# Mutations in a minibinder against an NYN domain-containing protein from Pseudomonadota

Target sequence: MKNIPEQSIVALFIDADNAPFGKIDFILNELANYGPVMIRKIYGNWKSEQLKGWEAVLLDYALAPVQQFDYTKGKNATDMAMTIDVMDLLFQDKIDVFCIVSSDCDFTPLAMRIKMGGKQVIGFGNIKHLSR

Starting binder: SIRENRRRAEALLRRLGRPDAFVAIDFNDATVPVLIPRSGDEAADDEAALRGEYRTRRYDLNQ

All structures and outcomes described here were computed, and none was measured in the laboratory.

## The first strand and the flanking contacts

Trial 1 applied A24V+Y54W to the starting binder, the first incumbent (the best design so far). Binder A24 lay against target F124, while binder Y54 rested on target F26 and hydrogen-bonded to D25, N29 and the F26 backbone. Introducing the pair sharply lowered the predicted affinity. No reliable bound structure emerged. Valine may have crowded the strand, or tryptophan may have missed the bonds made by the tyrosine hydroxyl.

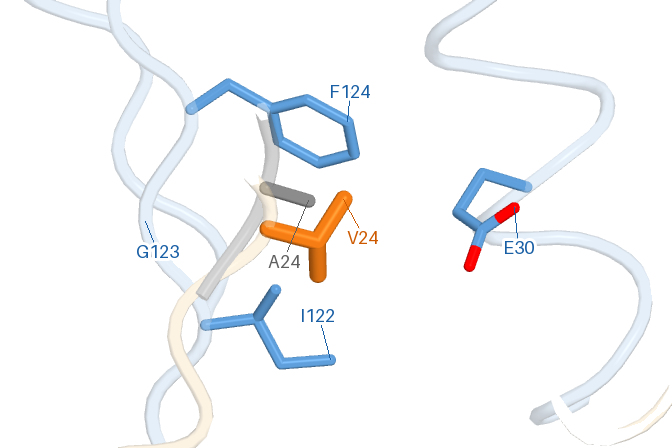
A24V beside target E30, I122, G123 and F124, with the old side chain gray, the new one orange and target residues blue. Each close-up shows one of several predicted models, with close polar atoms joined by dashes; the text counts only contacts that most of the models share.

Trial 2 tested E10K+D46Q. Binder E10, in the first helix, touched target I127 and S131; D46, in the second, touched target F21 and G22 and formed a salt bridge with K23. The variant's affinity was estimated to be far below the incumbent's. K10 lay against target I127 and K128, and Q46 gave up the salt bridge while bonding to target Y61. Binder Y54 also lost bonds to target D25 and F26. Removing two negative charges near target lysines was a plausible cause, although neither mutation was isolated.

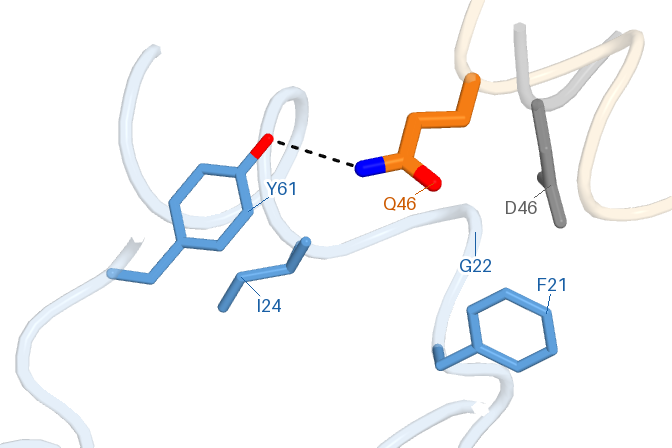
D46Q near target F21, G22, I24 and Y61, with the old binder superposed on the new pose.

Trial 3 combined F27N+D46N. Binder F27 leaned on target V121 and used its backbone to bond to V121 and K115, while D46 paired with target K23. With these substitutions, the binder was predicted to bind much less strongly. The complex could not be modelled with confidence. The loss of a hydrophobic ring, of the salt bridge or of both may have been responsible.

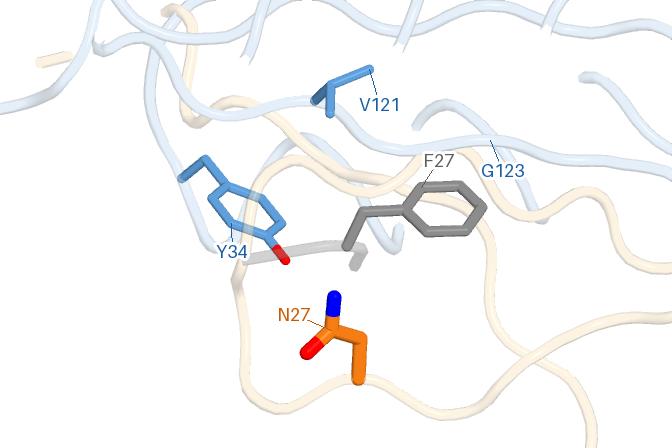
F27N near target Y34, V121 and G123, with the variant superposed on the earlier design's pose.

Trial 4 made the single mutation R18Y, at a binder loop position with no consistent target contact. Introducing it raised the predicted affinity, and the variant became the incumbent. Y18 only grazed target I127. Elsewhere, binder Y54 settled against target D25 but lost its bond to the F26 backbone, and binder R3 left target T108. These small shifts did not clearly explain the gain.

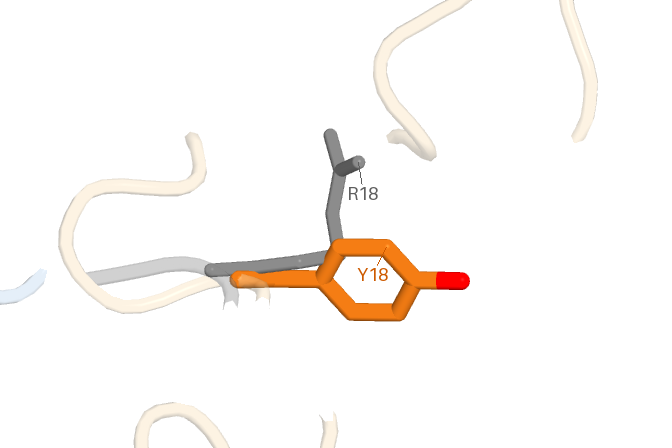
R18Y, with no target residue close enough to be drawn.

Trial 5 tested I25L+R58Q. Binder I25 made a backbone hydrogen bond with target G123, part of the pairing between binder and target strands, and binder R58 formed a salt bridge with target E30. The estimated affinity fell far below that of the incumbent. No dependable pose was obtained. Glutamine could not supply the charge, and leucine favors strands less than isoleucine does, so either change could have contributed.

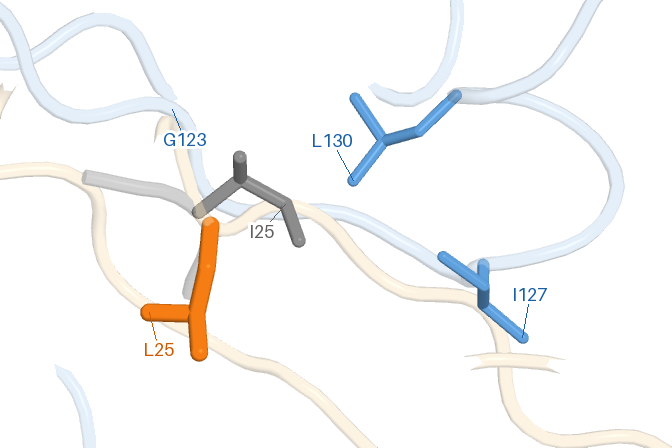
I25L near target G123, I127 and L130, with the variant superposed on the earlier design's pose.

Trial 6 changed the same G123-bonded residue alone, with I25T. Bearing threonine, the binder was expected to bind far more weakly. T25 kept the backbone bond and lay against target G123, but binder Y54 lost its hold on target D25, and binder D20 left K128. A few new contacts appeared, including a bond from binder N28 to target K115. Because threonine is also branched and suits strands, the result suggested that isoleucine's nonpolar bulk mattered.

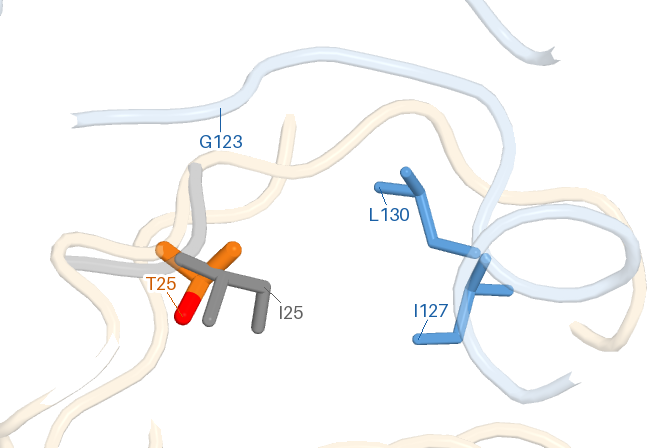
I25T beside target G123, I127 and L130.

## The loops and helices around the strand

Trial 7 introduced D29R+A49V. Binder D29, in a loop, had no stable target contact, and A49, in the second helix, only brushed target G22 and D25. The pair increased the predicted affinity and was carried forward with R18Y in the new incumbent. R29 came lightly against target Y34 and Q120, and V49 skimmed G22, K23, D25 and F26. Binder Y54 gained bonds to the backbone of target D25 and F26. Valine may have filled the space beside that target helix better, but its effect could not be separated from the arginine's.

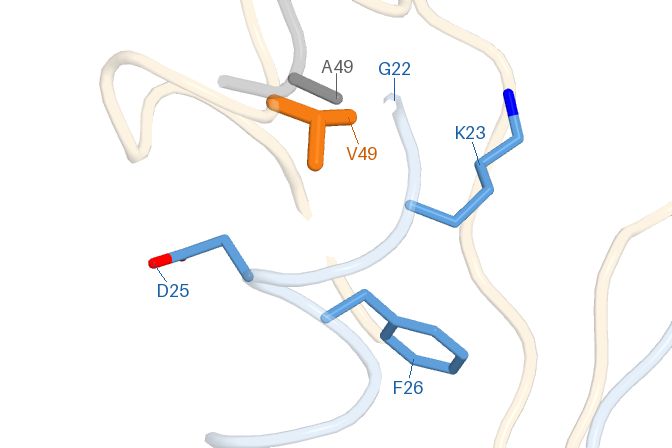
A49V facing target G22, K23, D25 and F26.

Trial 8 tested D20N. Binder D20 bonded through its backbone to target N126 and lay against K128. The variant's affinity was estimated to be close to the incumbent's, and the mutation was not retained. N20 kept the backbone bond but left K128, and binder F22 lost contact with N126. The negative charge therefore appeared dispensable.

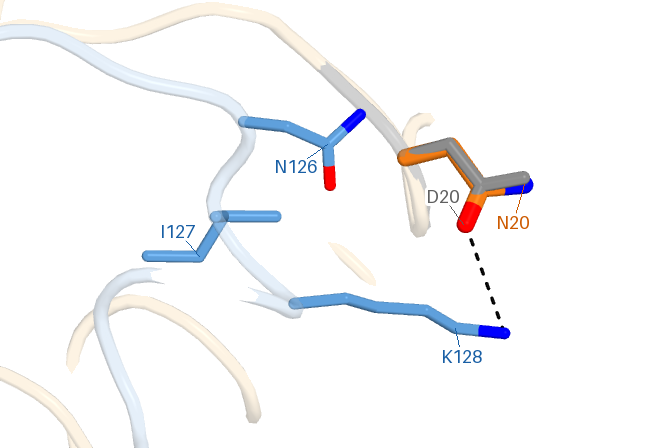
D20N beside target N126, I127 and K128.

Trial 9 shortened a side chain in the binder's first helix with L13A, where the leucine had rested on target I127. The modelled binder then bound much less strongly. A13 still reached I127, but binder E10 no longer did, and Y54 lost its bond to the target F26 backbone. Leucine probably covered the hydrophobic I127 more fully, and may also have supported the helix against the rest of the binder.

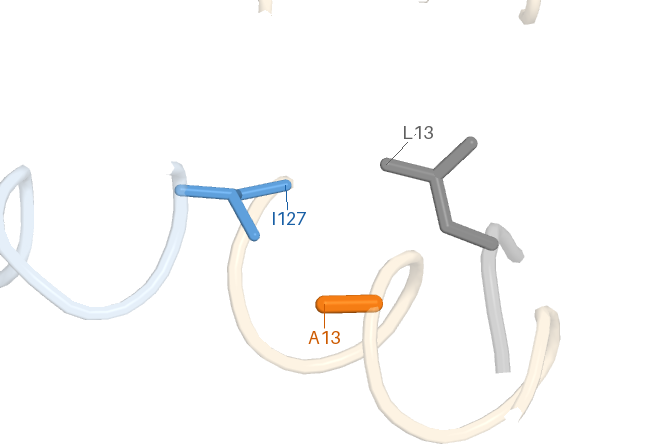
L13A next to target I127.

Trial 10 combined D20N+P33V. Binder D20 adjoined target N126 and K128, and P33, in the second strand, touched target E30. Introducing both left the predicted affinity about the same, so the incumbent stood. N20 again kept its backbone bond, and V33 reached target F26 as well as E30. Other contacts were traded: binder I2 gained target A111 as F27 lost it, and Y54 loosened against target D25. Valine seemed to be tolerated without offering a net benefit.

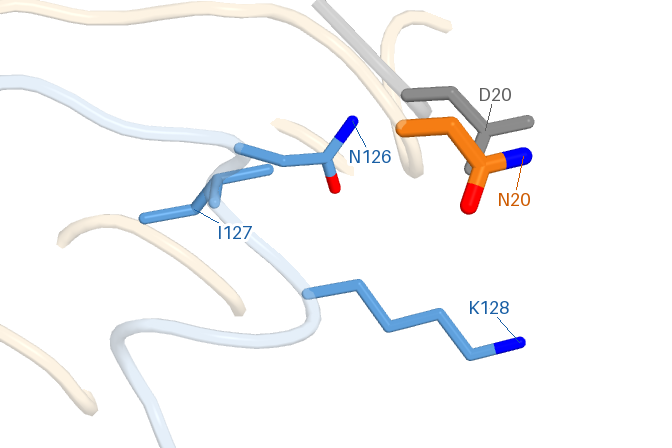
D20N, from the pair with P33V, near target N126, I127 and K128.

Trial 11 tested N5L+D20N, joining the change beside target N126 and K128 to one at a first-helix position that made no regular target contact. The estimated affinity was similar to that of the incumbent, which was kept. L5 likewise stayed clear of the target, and N20 held its backbone bond. Binder I2 gained target T108 and A111, while F27 lost A111. The added hydrophobic side chain apparently had no partner to cover.

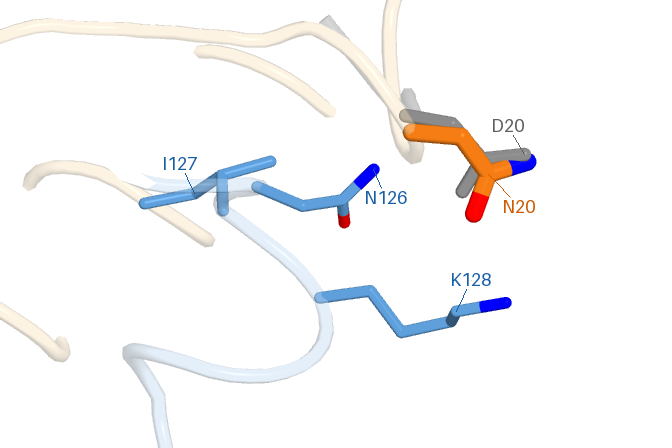
D20N, from the pair with N5L, near target N126, I127 and K128.

## The paired strands and the adjoining target helix

Trial 12 made N28Y in the loop after the binder's first strand. N28 touched target Q120 and hydrogen-bonded to the V121 backbone. Carrying tyrosine, the binder was predicted to bind less strongly. Y28 spread across target K115, K119 and Q120, but the V121 bond disappeared, as did the bond from the binder F27 backbone to K115. The wider contact probably did not repay the lost hydrogen bonds.

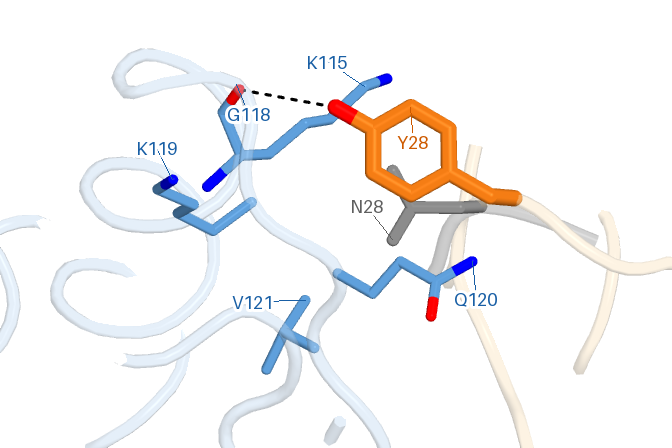
N28Y among target K115, G118, K119, Q120 and V121.

Trial 13 tested V49L, where the binder's valine lightly met target G22, K23, D25 and F26. The mutation greatly reduced the predicted affinity. L49 pressed on G22 and K23, while binder L50 lost target F21 and Y54 lost its bond to the F26 backbone. A gap that accommodated alanine or valine may have been too tight for leucine, displacing the neighboring side chains.

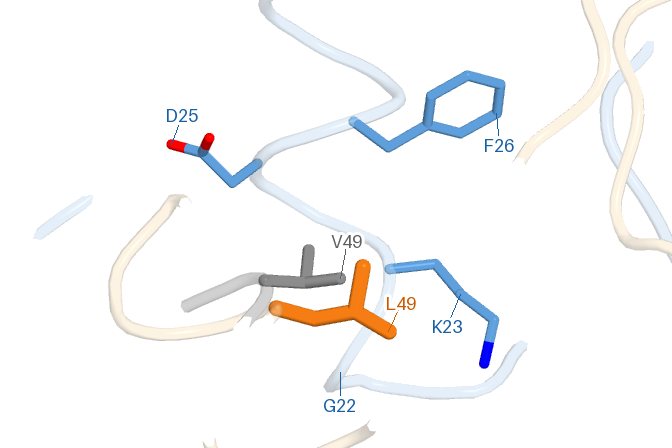
V49L facing target G22, K23, D25 and F26.

Trial 14 combined F22A+P33L. Binder F22 reached from the first strand to target P20, K23, F26, I27, F124, G125 and N126, whereas P33 touched E30. The variant's affinity was estimated to be much lower than the incumbent's. A22 retained only K23, L33 met F26 and E30, and the backbone bond between binder A21 and target I127 was lost. Emptying the pocket around the phenyl ring was the likelier cause, since valine had been tolerated at position 33, but leucine there was not tested alone.

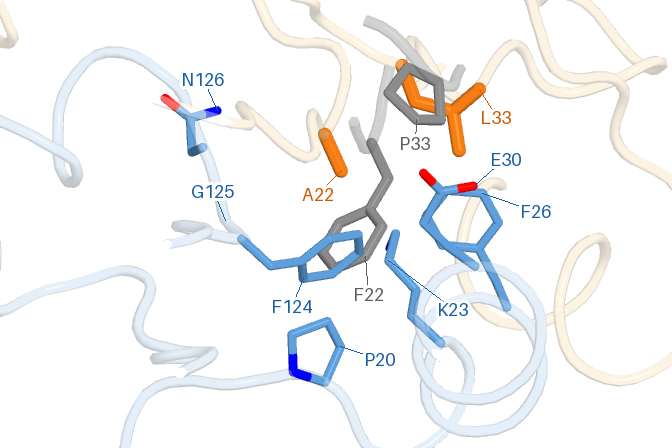
F22A and P33L with target P20, K23, F26, E30, F124, G125 and N126.

Trial 15 tested E10K+I25E. In the incumbent, binder E10 touched target I127 and hydrogen-bonded to S131, and I25 paired with target G123. With both substitutions, the binder was expected to bind far less strongly. Its position on the target was left uncertain. A charge at position 25 would plausibly suit that site poorly, as the polar threonine had, but E10K could also have contributed.

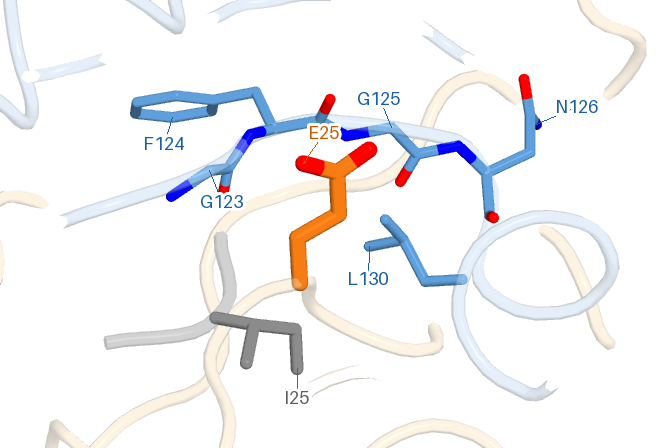
I25E near target G123, F124, G125, N126 and L130, with the variant superposed on the earlier design's pose.

Trial 16 introduced V23N. Binder V23 made a backbone hydrogen bond with target G125 and lay against I127. The mutation lowered the predicted affinity steeply. No trustworthy pose remained. Asparagine is polar and less suited to strands than valine, so it probably weakened both the pairing and the cover over I127.

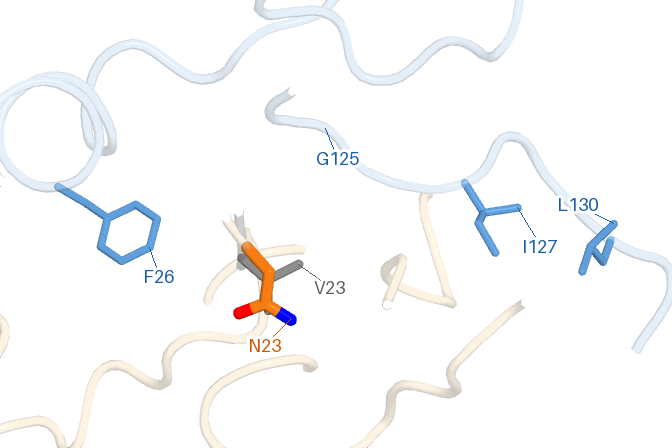
V23N near target F26, G125, I127 and L130.

## The interface as a whole

The best design was the trial 7 variant, carrying R18Y+D29R+A49V. Its interface was modelled with confidence, and its predicted affinity was far above that of the starting binder.

Final binder: SIRENRRRAEALLRRLGYPDAFVAIDFNRATVPVLIPRSGDEAADDEAVLRGEYRTRRYDLNQ

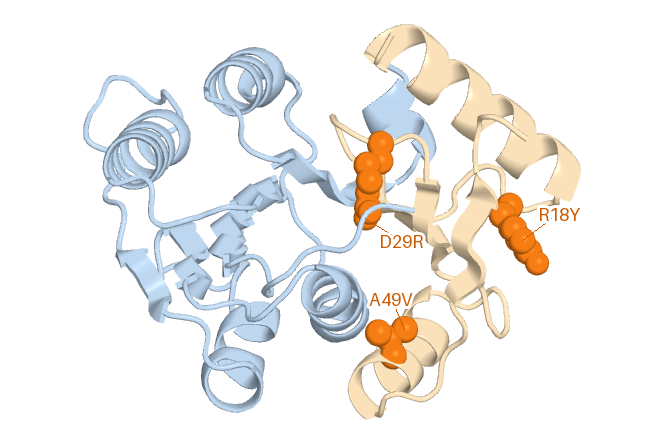
The final complex, with the target pale blue, the binder pale orange and side chains that differ from the start shown as orange spheres.

The predictions favored a binder strand paired with the target's V121–G125 strand and held there by hydrophobic side chains. Single mutations supported binder V23 and I25 on that strand, L13 over target I127, and N28 bonding to the target V121 backbone. Paired mutations pointed less directly to the aromatic F22 in its pocket and F27 against target V121.

Along the target helix from F21 to E30, the favored design kept binder Y54 bonded to D25 and N29, a negative D46 opposite K23 and a positive R58 opposite E30, although none of these was changed alone. Binder position 49 suited a small side chain. Gains came at the margins, from Y18 and from R29 with V49, while positions 5, 20 and 33 tolerated leucine, asparagine and valine, respectively. The predictions argued against polar residues at binder positions 23 and 25, trimming L13 or probably F22, and adding bulk at 28 or beyond valine at 49.